Client: The target is the YkgJ family cysteine cluster protein from Thermoprotei: MVLTLEDIERITAAGYRLEEFAEYRDGFVRLRNVDGHCVFLDPATGRCRIYPVRPLGCRLYPLVYDPVRDEVLVDDLCPRADEVRRAVGDPNRYRYVMRRLLRSALRTAQVYGEALRNTYPSPKE

The starting nanobody, numbered sequentially along its chain, is: QVQLVESGGGLVQAGGSLRLSCAASGREGIILSMGWFRQAPGKERDIVAAILYISFEPYYADSVKGRFTISRDNAKNTVYLQMNSLKPEDTAVYYCNAELADEDNGRIEYSWGQGTQVTVSS

Modelled complex:
């Protein structure tokens, strides 16, 4: 999940350190994964430990954005994808919020990308 | 701007039930989530339950799980909180909250209701 500057501000204000939850990968600052799931997912309960301050992308999933075609799609990997398609109607209604997410994620990479690549301990741990 | 109007609060005996509703009106935008927070006297405002509008995923605080159910009206921008097996410690002002994206520019906005009192007598 890519992070916005506002996401980082909310999560750090809630008491988390940047290196604890963020990593630089593939040109973006992203939430870390642990054992195949989000670092904040409690696997025993299936709950997000930071629900009140959760990233914008978590509110929009399973919507995904194709910037080349300027299209919003439902992620087929979501187990409820067909249900989401029926309920959402035209996913392109979300185009502007998805573009805003992408622009903010690119800005986050400009601000924090260098610090996260060089920070010890490694975000992968 | 969106306006949130709560209803359904009141006085109830322990073990009783209440159903809160929250209706969103005005310039709606795209709702991303709606939910309920509560604040008891001398306490911080805490999340109670929420529902994501795209994935339908509900969230419940541990203190209410199994007793409270959040739901939404598919035809309207309204959410409900069914509160069963109420306890005196559930006494608080309950606030509706909504997160919205502006359909034309993608700006994210948050809105709060004025609150509704729930009092559970022992």
């Amino acid at each position: 999940m890519v992070l916005t500057l506002e996401d980082i501000e909310r999560i750090t204000a809630a008491g988390y350190r940047l290196e604890e939850f963020a990593e630089y990968r593939d040109g973006f600052v992203r939430l870390r994964n642990v054992d195949g799931h989000c670092v904040f997912l409690d696997p025993a309960t299936g709950r997000c430990r930071i629900y009140p301050v959760r990233p914008l992308g978590c509110r929009l999933y399973p919507l995904v954005y194709d910037p080349v075609r300027d299209e919003v799609l439902v992620d087929d990997l979501c187990p409820r994808a067909d249900e989401v398609r029926r309920a959402v109607g035209d996913p392109n209604r979300y185009r502007y919020v998805m573009r805003r997410l992408l622009r903010s994620a690119l800005r986050t990479a400009q601000v924090y990308g260098e610090a996260l690549r060089n920070t010890y301990p490694s975000p992968k741990e | 701007q969106v306006q949130l109007v709560e209803s359904g609060g009141g006085l109830v005996q322990a073990g009783g039930s209440l159903r809160l509703s929250c209706a969103a009106s005005g310039r709606e935008g795209i709702i991303l989530s709606m939910g309920w927070f509560r604040q008891a006297p001398g306490k911080e405002r805490d999340i109670v339950a929420a529902i994501l509008y795209i994935s339908f995923e509900p969230y419940y605080a541990d203190s209410v799980k199994g007793r409270f159910t959040i739901s939404r009206d598919n035809a309207k921008n309204t959410v409900y909180l069914q509160m069963n097996s109420l306890k005196p410690e559930d006494t608080a002002v309950y606030y509706c909250n909504a997160e919205l994206a502006d359909e034309d520019n993608g700006r994210i906005e948050y809105s709060w209701g004025q609150g509704t009192q729930v009092t559970v007598s022992s």

Consultant: All structures and binding outcomes here come from computation rather than experiment.

Client: The first step is R107→K in the binder's CDR3, where the arginine only grazes the target's R100. What happens?

Consultant: The edit is computed to be neutral. Lysine rests more fully against R100, but it keeps a positive charge beside another, which may limit any benefit. The starting design remains the parent sequence.

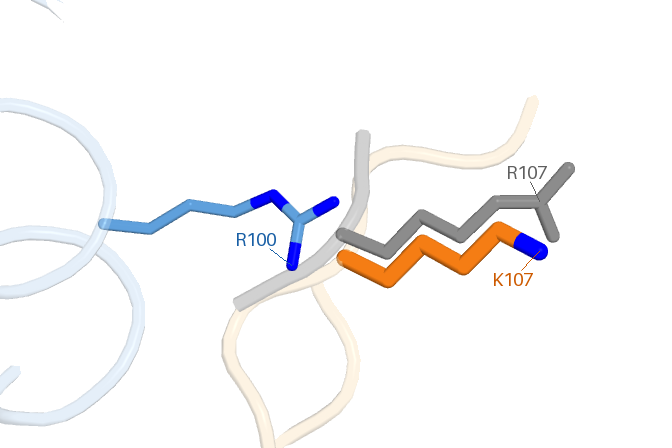
R107→K near the target's R100, with the old side chain in gray, the new one in orange and target residues in blue. The close-ups each come from a single predicted structure, whose polar contacts are dashed; some don't hold up in repeat predictions, and the text doesn't count them.

Client: What about R107→E, reversing the charge near the target's R100?

Consultant: This is also computed to be neutral, so the arginine stays. Glutamate hardly reaches R100 and forms no salt bridge. Elsewhere, the binder's D62 loses its salt bridge to the target's R47, and the binder's R27 approaches the target's like-charged R93.

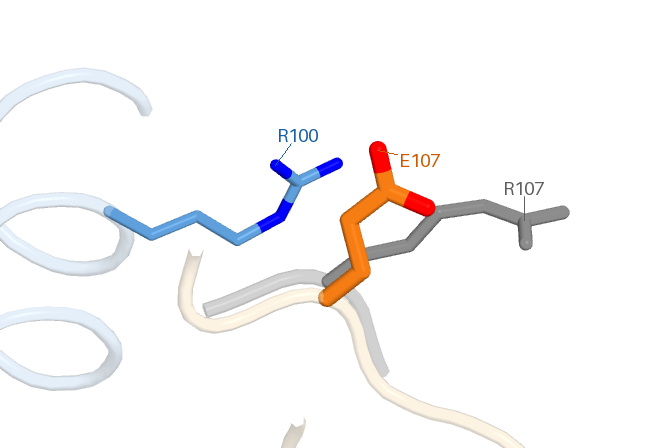
R107→E beside the target's R100.

Client: N105 in CDR3 brushes the target's Y96 and R100. How does N105→P fare?

Consultant: No real change is predicted, and it is not kept. Proline lies against R100 and the pose shifts. The binder's L32 and I108 gain the target's R59, while its F56 loses the target's R80 and V84. Such gains and losses may cancel.

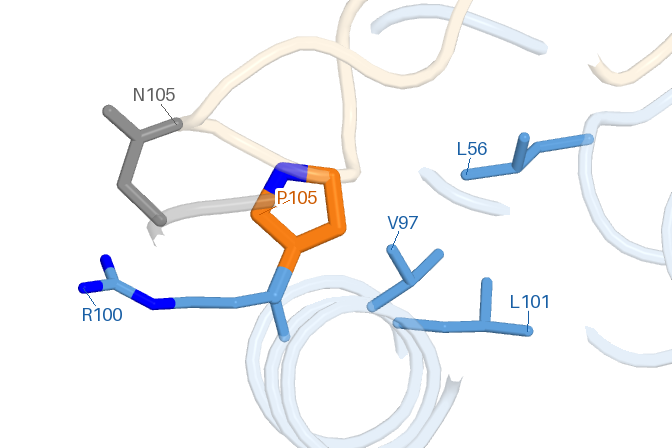
N105→P with the target's L56, V97, R100 and L101, the old binder overlaid on the new pose.

Client: Y110 in CDR3 makes faint contact with the target's R59. What does Y110→Q do?

Consultant: It is computed to be neutral, leaving the parent sequence as it is. Glutamine finds no lasting partner on the target, which suggests the ring contributes little here.

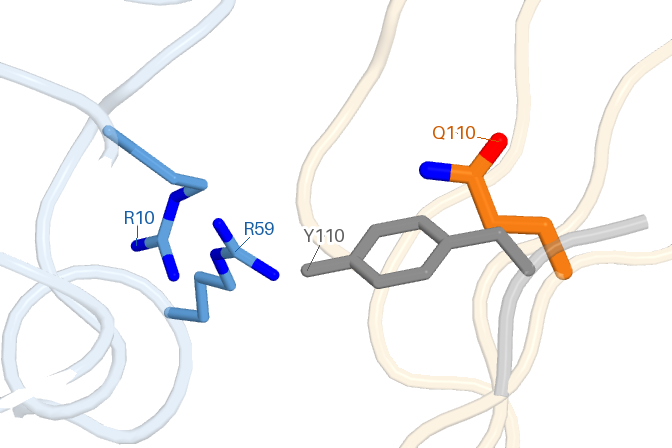
Y110→Q near the target's R10 and R59.

Client: I54 in CDR2 sits against the target's L60, L63 and Y94. What about I54→E?

Consultant: That edit is computed to be strongly unfavorable and is discarded. The binder no longer has a reliable predicted placement, so no new contacts can be described. Two leucines and a tyrosine make a hydrophobic patch, and a carboxylate there would probably give up water without finding a compensating charge.

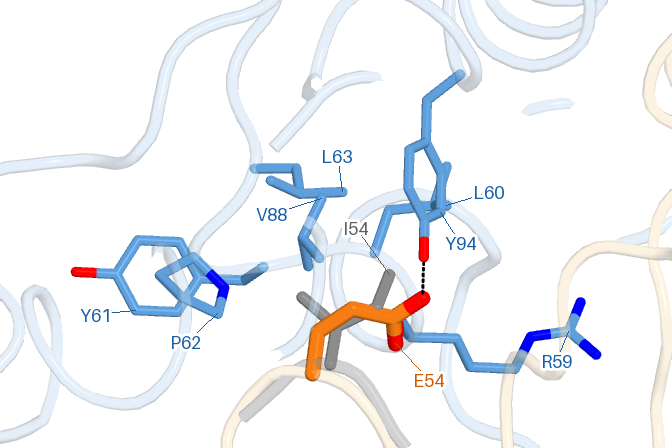
I54→E among target residues including L60, L63 and Y94.

Client: I30 in CDR1 leans on the target's R93 and Y94. How does I30→E do?

Consultant: The computed effect is neutral, and isoleucine stays. Glutamate keeps both neighbors and forms a salt bridge with R93, but the binder's E103 loses its own bridge to that arginine. One acid seems simply to replace another.

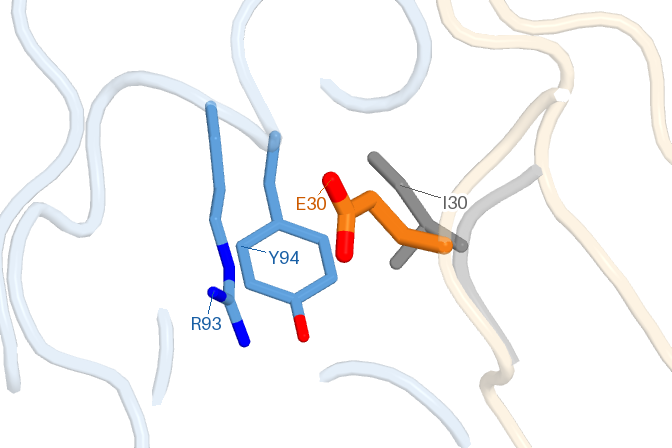
I30→E with the target's R93 and Y94.

Client: And R107→Q, removing the charge at that light contact with the target's R100?

Consultant: It too is computed to be neutral and is set aside. Glutamine only skims R100. At the target's R47, the binder gains a backbone hydrogen bond through P58 and sheds a like-charge encounter through K65, but loses the D62 salt bridge. Charge at binder position 107 appears to matter little in this pose.

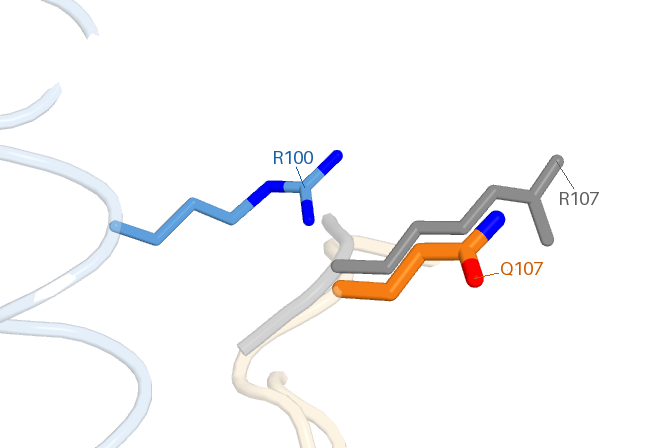
R107→Q next to the target's R100.

Client: L52 in CDR2 is in loose contact with the target's Y51, R54, C58 and R59. What comes of L52→N?

Consultant: This edit is computed to be favorable, and N52 enters the parent sequence. Asparagine makes a hydrogen bond to the backbone of the target's R59. The likely gain comes from trading a poorly seated hydrophobic group for a similarly sized amide that can satisfy a polar main-chain group.

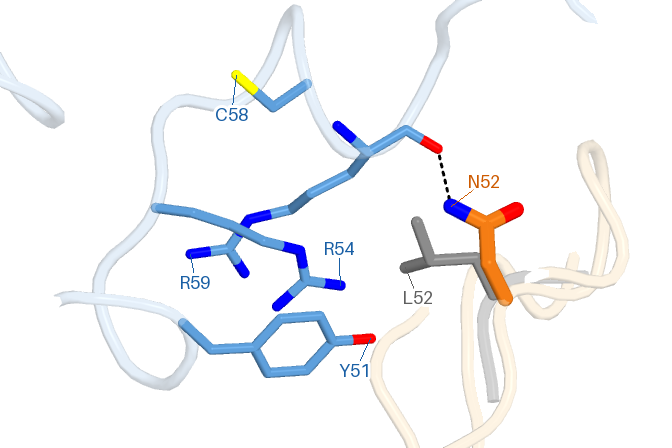
L52→N with the target's Y51, R54, C58 and R59.

Client: G106 in CDR3 just reaches the target's Y96, V97 and R100. What about G106→L?

Consultant: Leucine is computed to be favorable and joins N52 in the parent sequence. It settles against the target's L56 and R100, plausibly covering nonpolar surface that glycine, with no side chain, leaves open. The pose also adjusts. The binder's I30, L32 and Y59 gain the target's V97, R59 and R47, respectively, while some other contacts lapse, so the benefit may not be purely local.

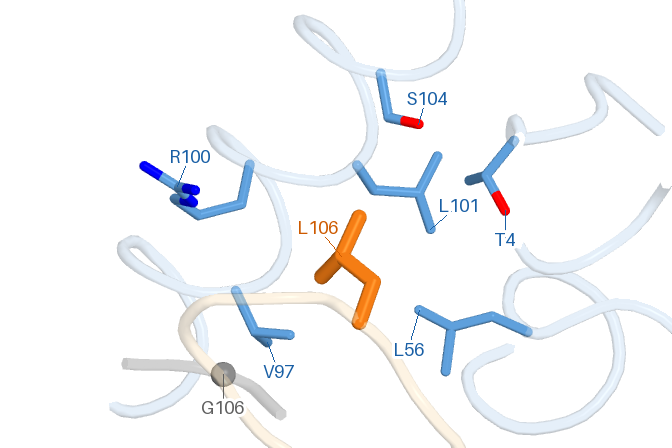
G106→L with target residues including L56, V97, R100 and L101, the old binder overlaid on the new pose.

Client: Y59 in CDR2 now lies against the target's R47 and Y51. How does Y59→L compare?

Consultant: The prediction is essentially level, and tyrosine stays. Leucine keeps Y51 but lets go of R47, suggesting that neither the aromatic ring nor that extra contact is essential.

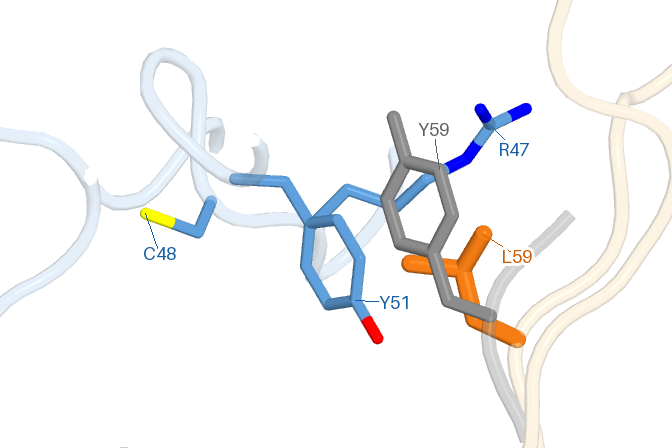
Y59→L with the target's R47, C48 and Y51.

Client: A50, also in CDR2, touches the target's Y51. What does A50→S bring?

Consultant: It is computed to be neutral and is not adopted. Serine preserves the contact and adds a hydrogen bond to Y51. That bond may only repay the cost of taking the hydroxyl out of water.

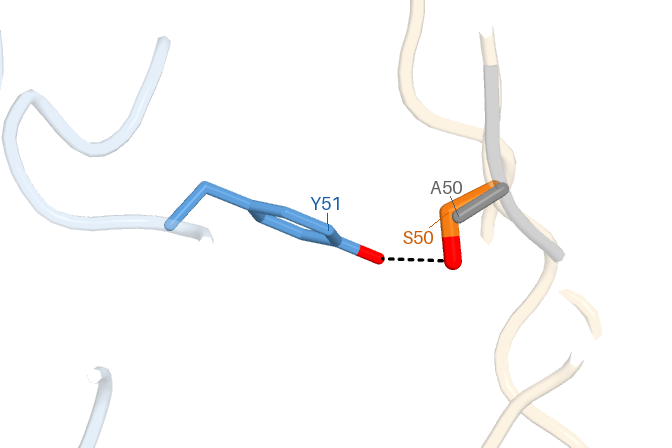
A50→S beside the target's Y51.

Client: In the current parent sequence, R107 touches the target's E6 and forms a salt bridge with it. What about R107→I?

Consultant: The swap is computed to be neutral, so R107 remains. Isoleucine loses the bridge and scarcely meets E6. Meanwhile the binder's L106 and I108 gain the target's L101 and L56, respectively, and its Y110 hydrogen-bonds to the target's R59. These may compensate, or the bridge may be worth little.

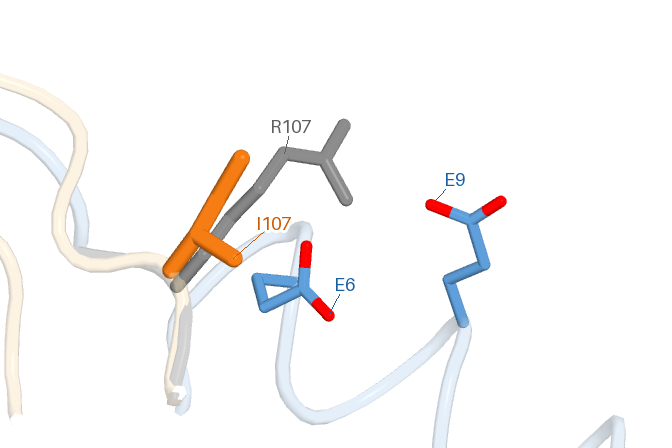
R107→I near the target's E6 and E9.

Client: Its CDR3 neighbor I108 rests on the target's R59. How does I108→V fare?

Consultant: The computed outcome hardly moves, and isoleucine is retained. Valine contacts the target's R10 as well as R59, and the binder's Y110 gains a hydrogen bond to R59. Either branched side chain seems adequate.

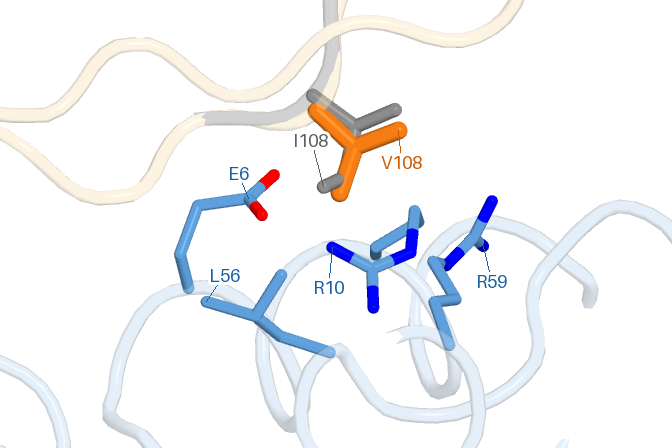
I108→V with the target's E6, R10, L56 and R59.

Client: F56 in CDR2 covers the target's E83, V84 and A87. What happens with F56→P?

Consultant: Proline is computed to be neutral and is not carried forward. It keeps only E83. The binder's framework I47 gains the target's P52, while its Y60 loses a backbone hydrogen bond to the target's R47. The ring's contact with this helix seems dispensable.

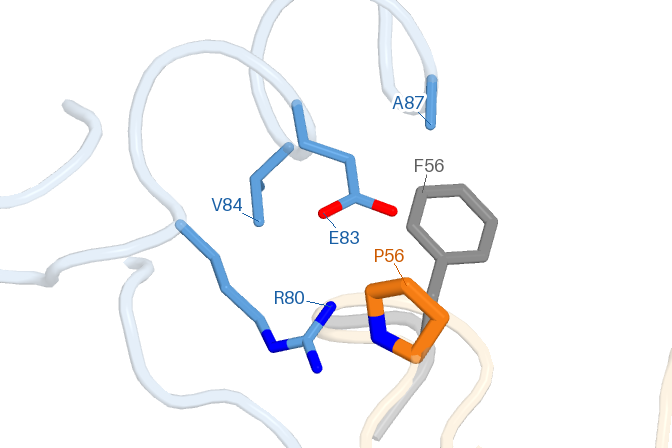
F56→P with the target's R80, E83, V84 and A87.

Client: A101 in CDR3 now makes only slight contact with the target's L56. What about A101→L?

Consultant: The edit is computed to be favorable, so the parent sequence now carries N52, L101 and L106. The new leucine fits against the target's L56 and V97, probably filling a hydrophobic space that alanine is too short to span. The target's V97 also exchanges the binder's I30 for its E103, and the framework's F37 meets the target's P52.

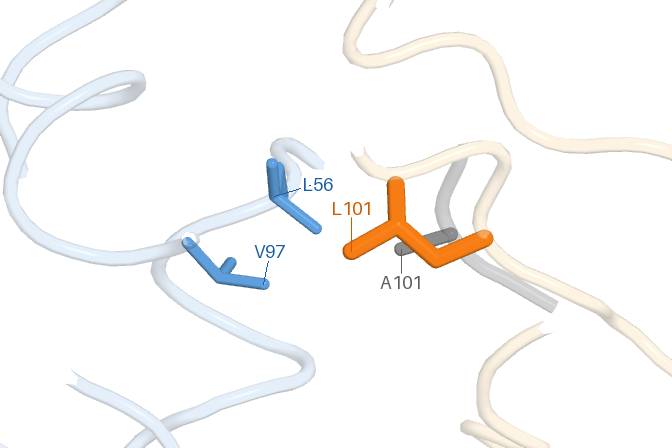
A101→L with the target's L56 and V97.

Client: F56 still lies on the target's E83, V84 and A87. What does F56→G do?

Consultant: Even with the side chain gone, the result is computed to be neutral, and phenylalanine stays. The binder's G56 and S55 make backbone hydrogen bonds with the target's R80, while its L32 loses the target's L60. The new bonds may offset the missing ring, though the proline result also suggests a tolerant position.

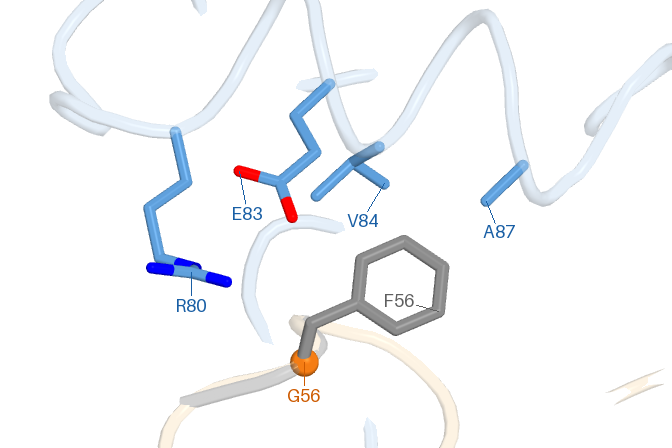
F56→G with the target's R80, E83, V84 and A87.

Client: The binder's Y110 now hydrogen-bonds to the backbone of the target's P52. How about Y110→N?

Consultant: No appreciable difference is predicted, and the parent sequence stands. Asparagine has no persistent target contact. The binder's F37 also loses the target's P52, while its L32 gains the target's L56. As with glutamine, giving up this tyrosine seems to cost little.

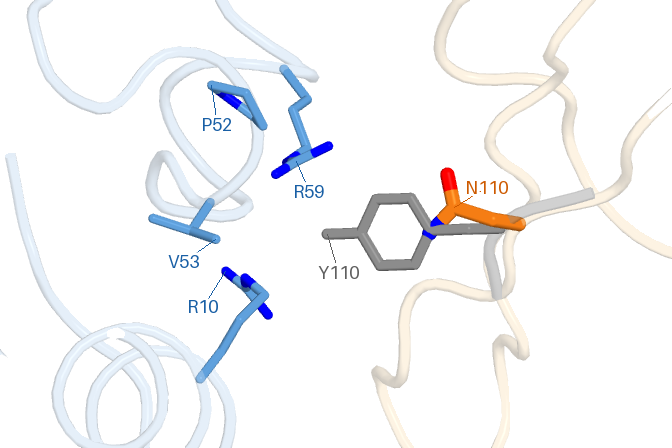
Y110→N near the target's R10, P52, V53 and R59.

Client: I30 in CDR1 now contacts just the target's Y94. What does I30→L change?

Consultant: It is computed to be neutral and is left out. Leucine holds the same contact, as might be expected of an isomer, although the binder's L32 slips off the target's L60.

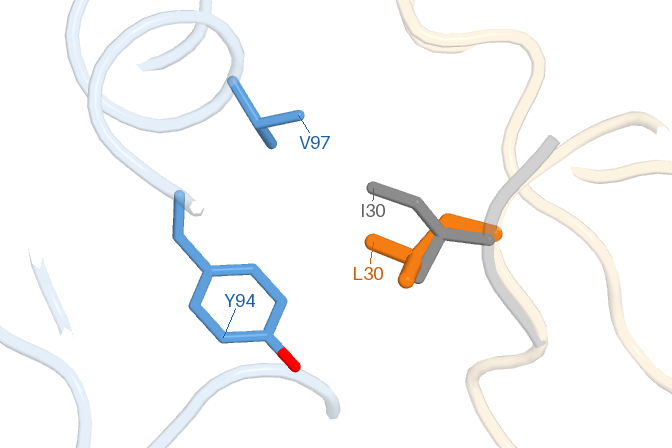
I30→L with the target's Y94 and V97.

Client: Which design comes out best overall?

Consultant: The one combining L52→N, G106→L and A101→L, which together are computed to be strongly favorable relative to the start, with a confidently predicted interface. Its sequence is: QVQLVESGGGLVQAGGSLRLSCAASGREGIILSMGWFRQAPGKERDIVAAINYISFEPYYADSVKGRFTISRDNAKNTVYLQMNSLKPEDTAVYYCNAELLDEDNLRIEYSWGQGTQVTVSS

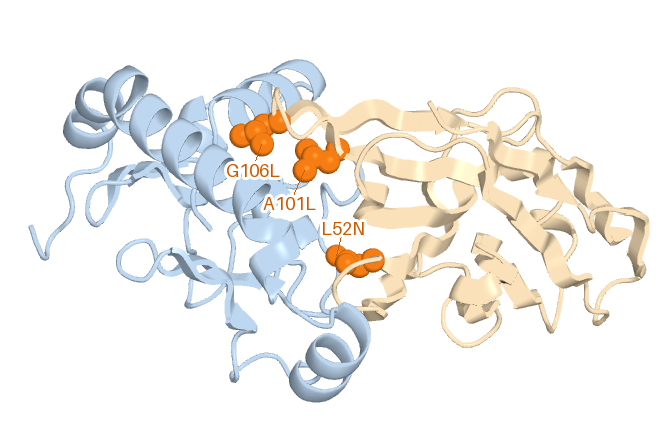
The final complex, with the target in pale blue, the binder in pale orange and the side chains that differ from the start as orange spheres.

Client: What does this target want from a binder?

Consultant: The predictions favor hydrophobic side chains on two patches. The binder's I54 covers the target's L60, L63 and Y94, and the binder's L101 and L106 flank the target's L56, reaching V97 and R100, respectively. They also favor an amide at binder position 52 that can hydrogen-bond to the backbone of the target's R59. All three predicted gains arise where the old residue made only glancing contact.

Around that core, the final model has salt bridges from the binder's E99 to the target's R54 and R59, and from the binder's D62 to the target's R47, though neither acid is tested by an edit of its own. Binder positions 30, 50, 56, 59, 105, 107, 108 and 110 tolerate the replacements tried without a predicted gain, so an extra hydrogen bond or salt bridge is not enough by itself. The predictions argue against shrinking the binder's 101 and 106 back to alanine and glycine, and most strongly against placing an acid on the hydrophobic patch at binder position 54.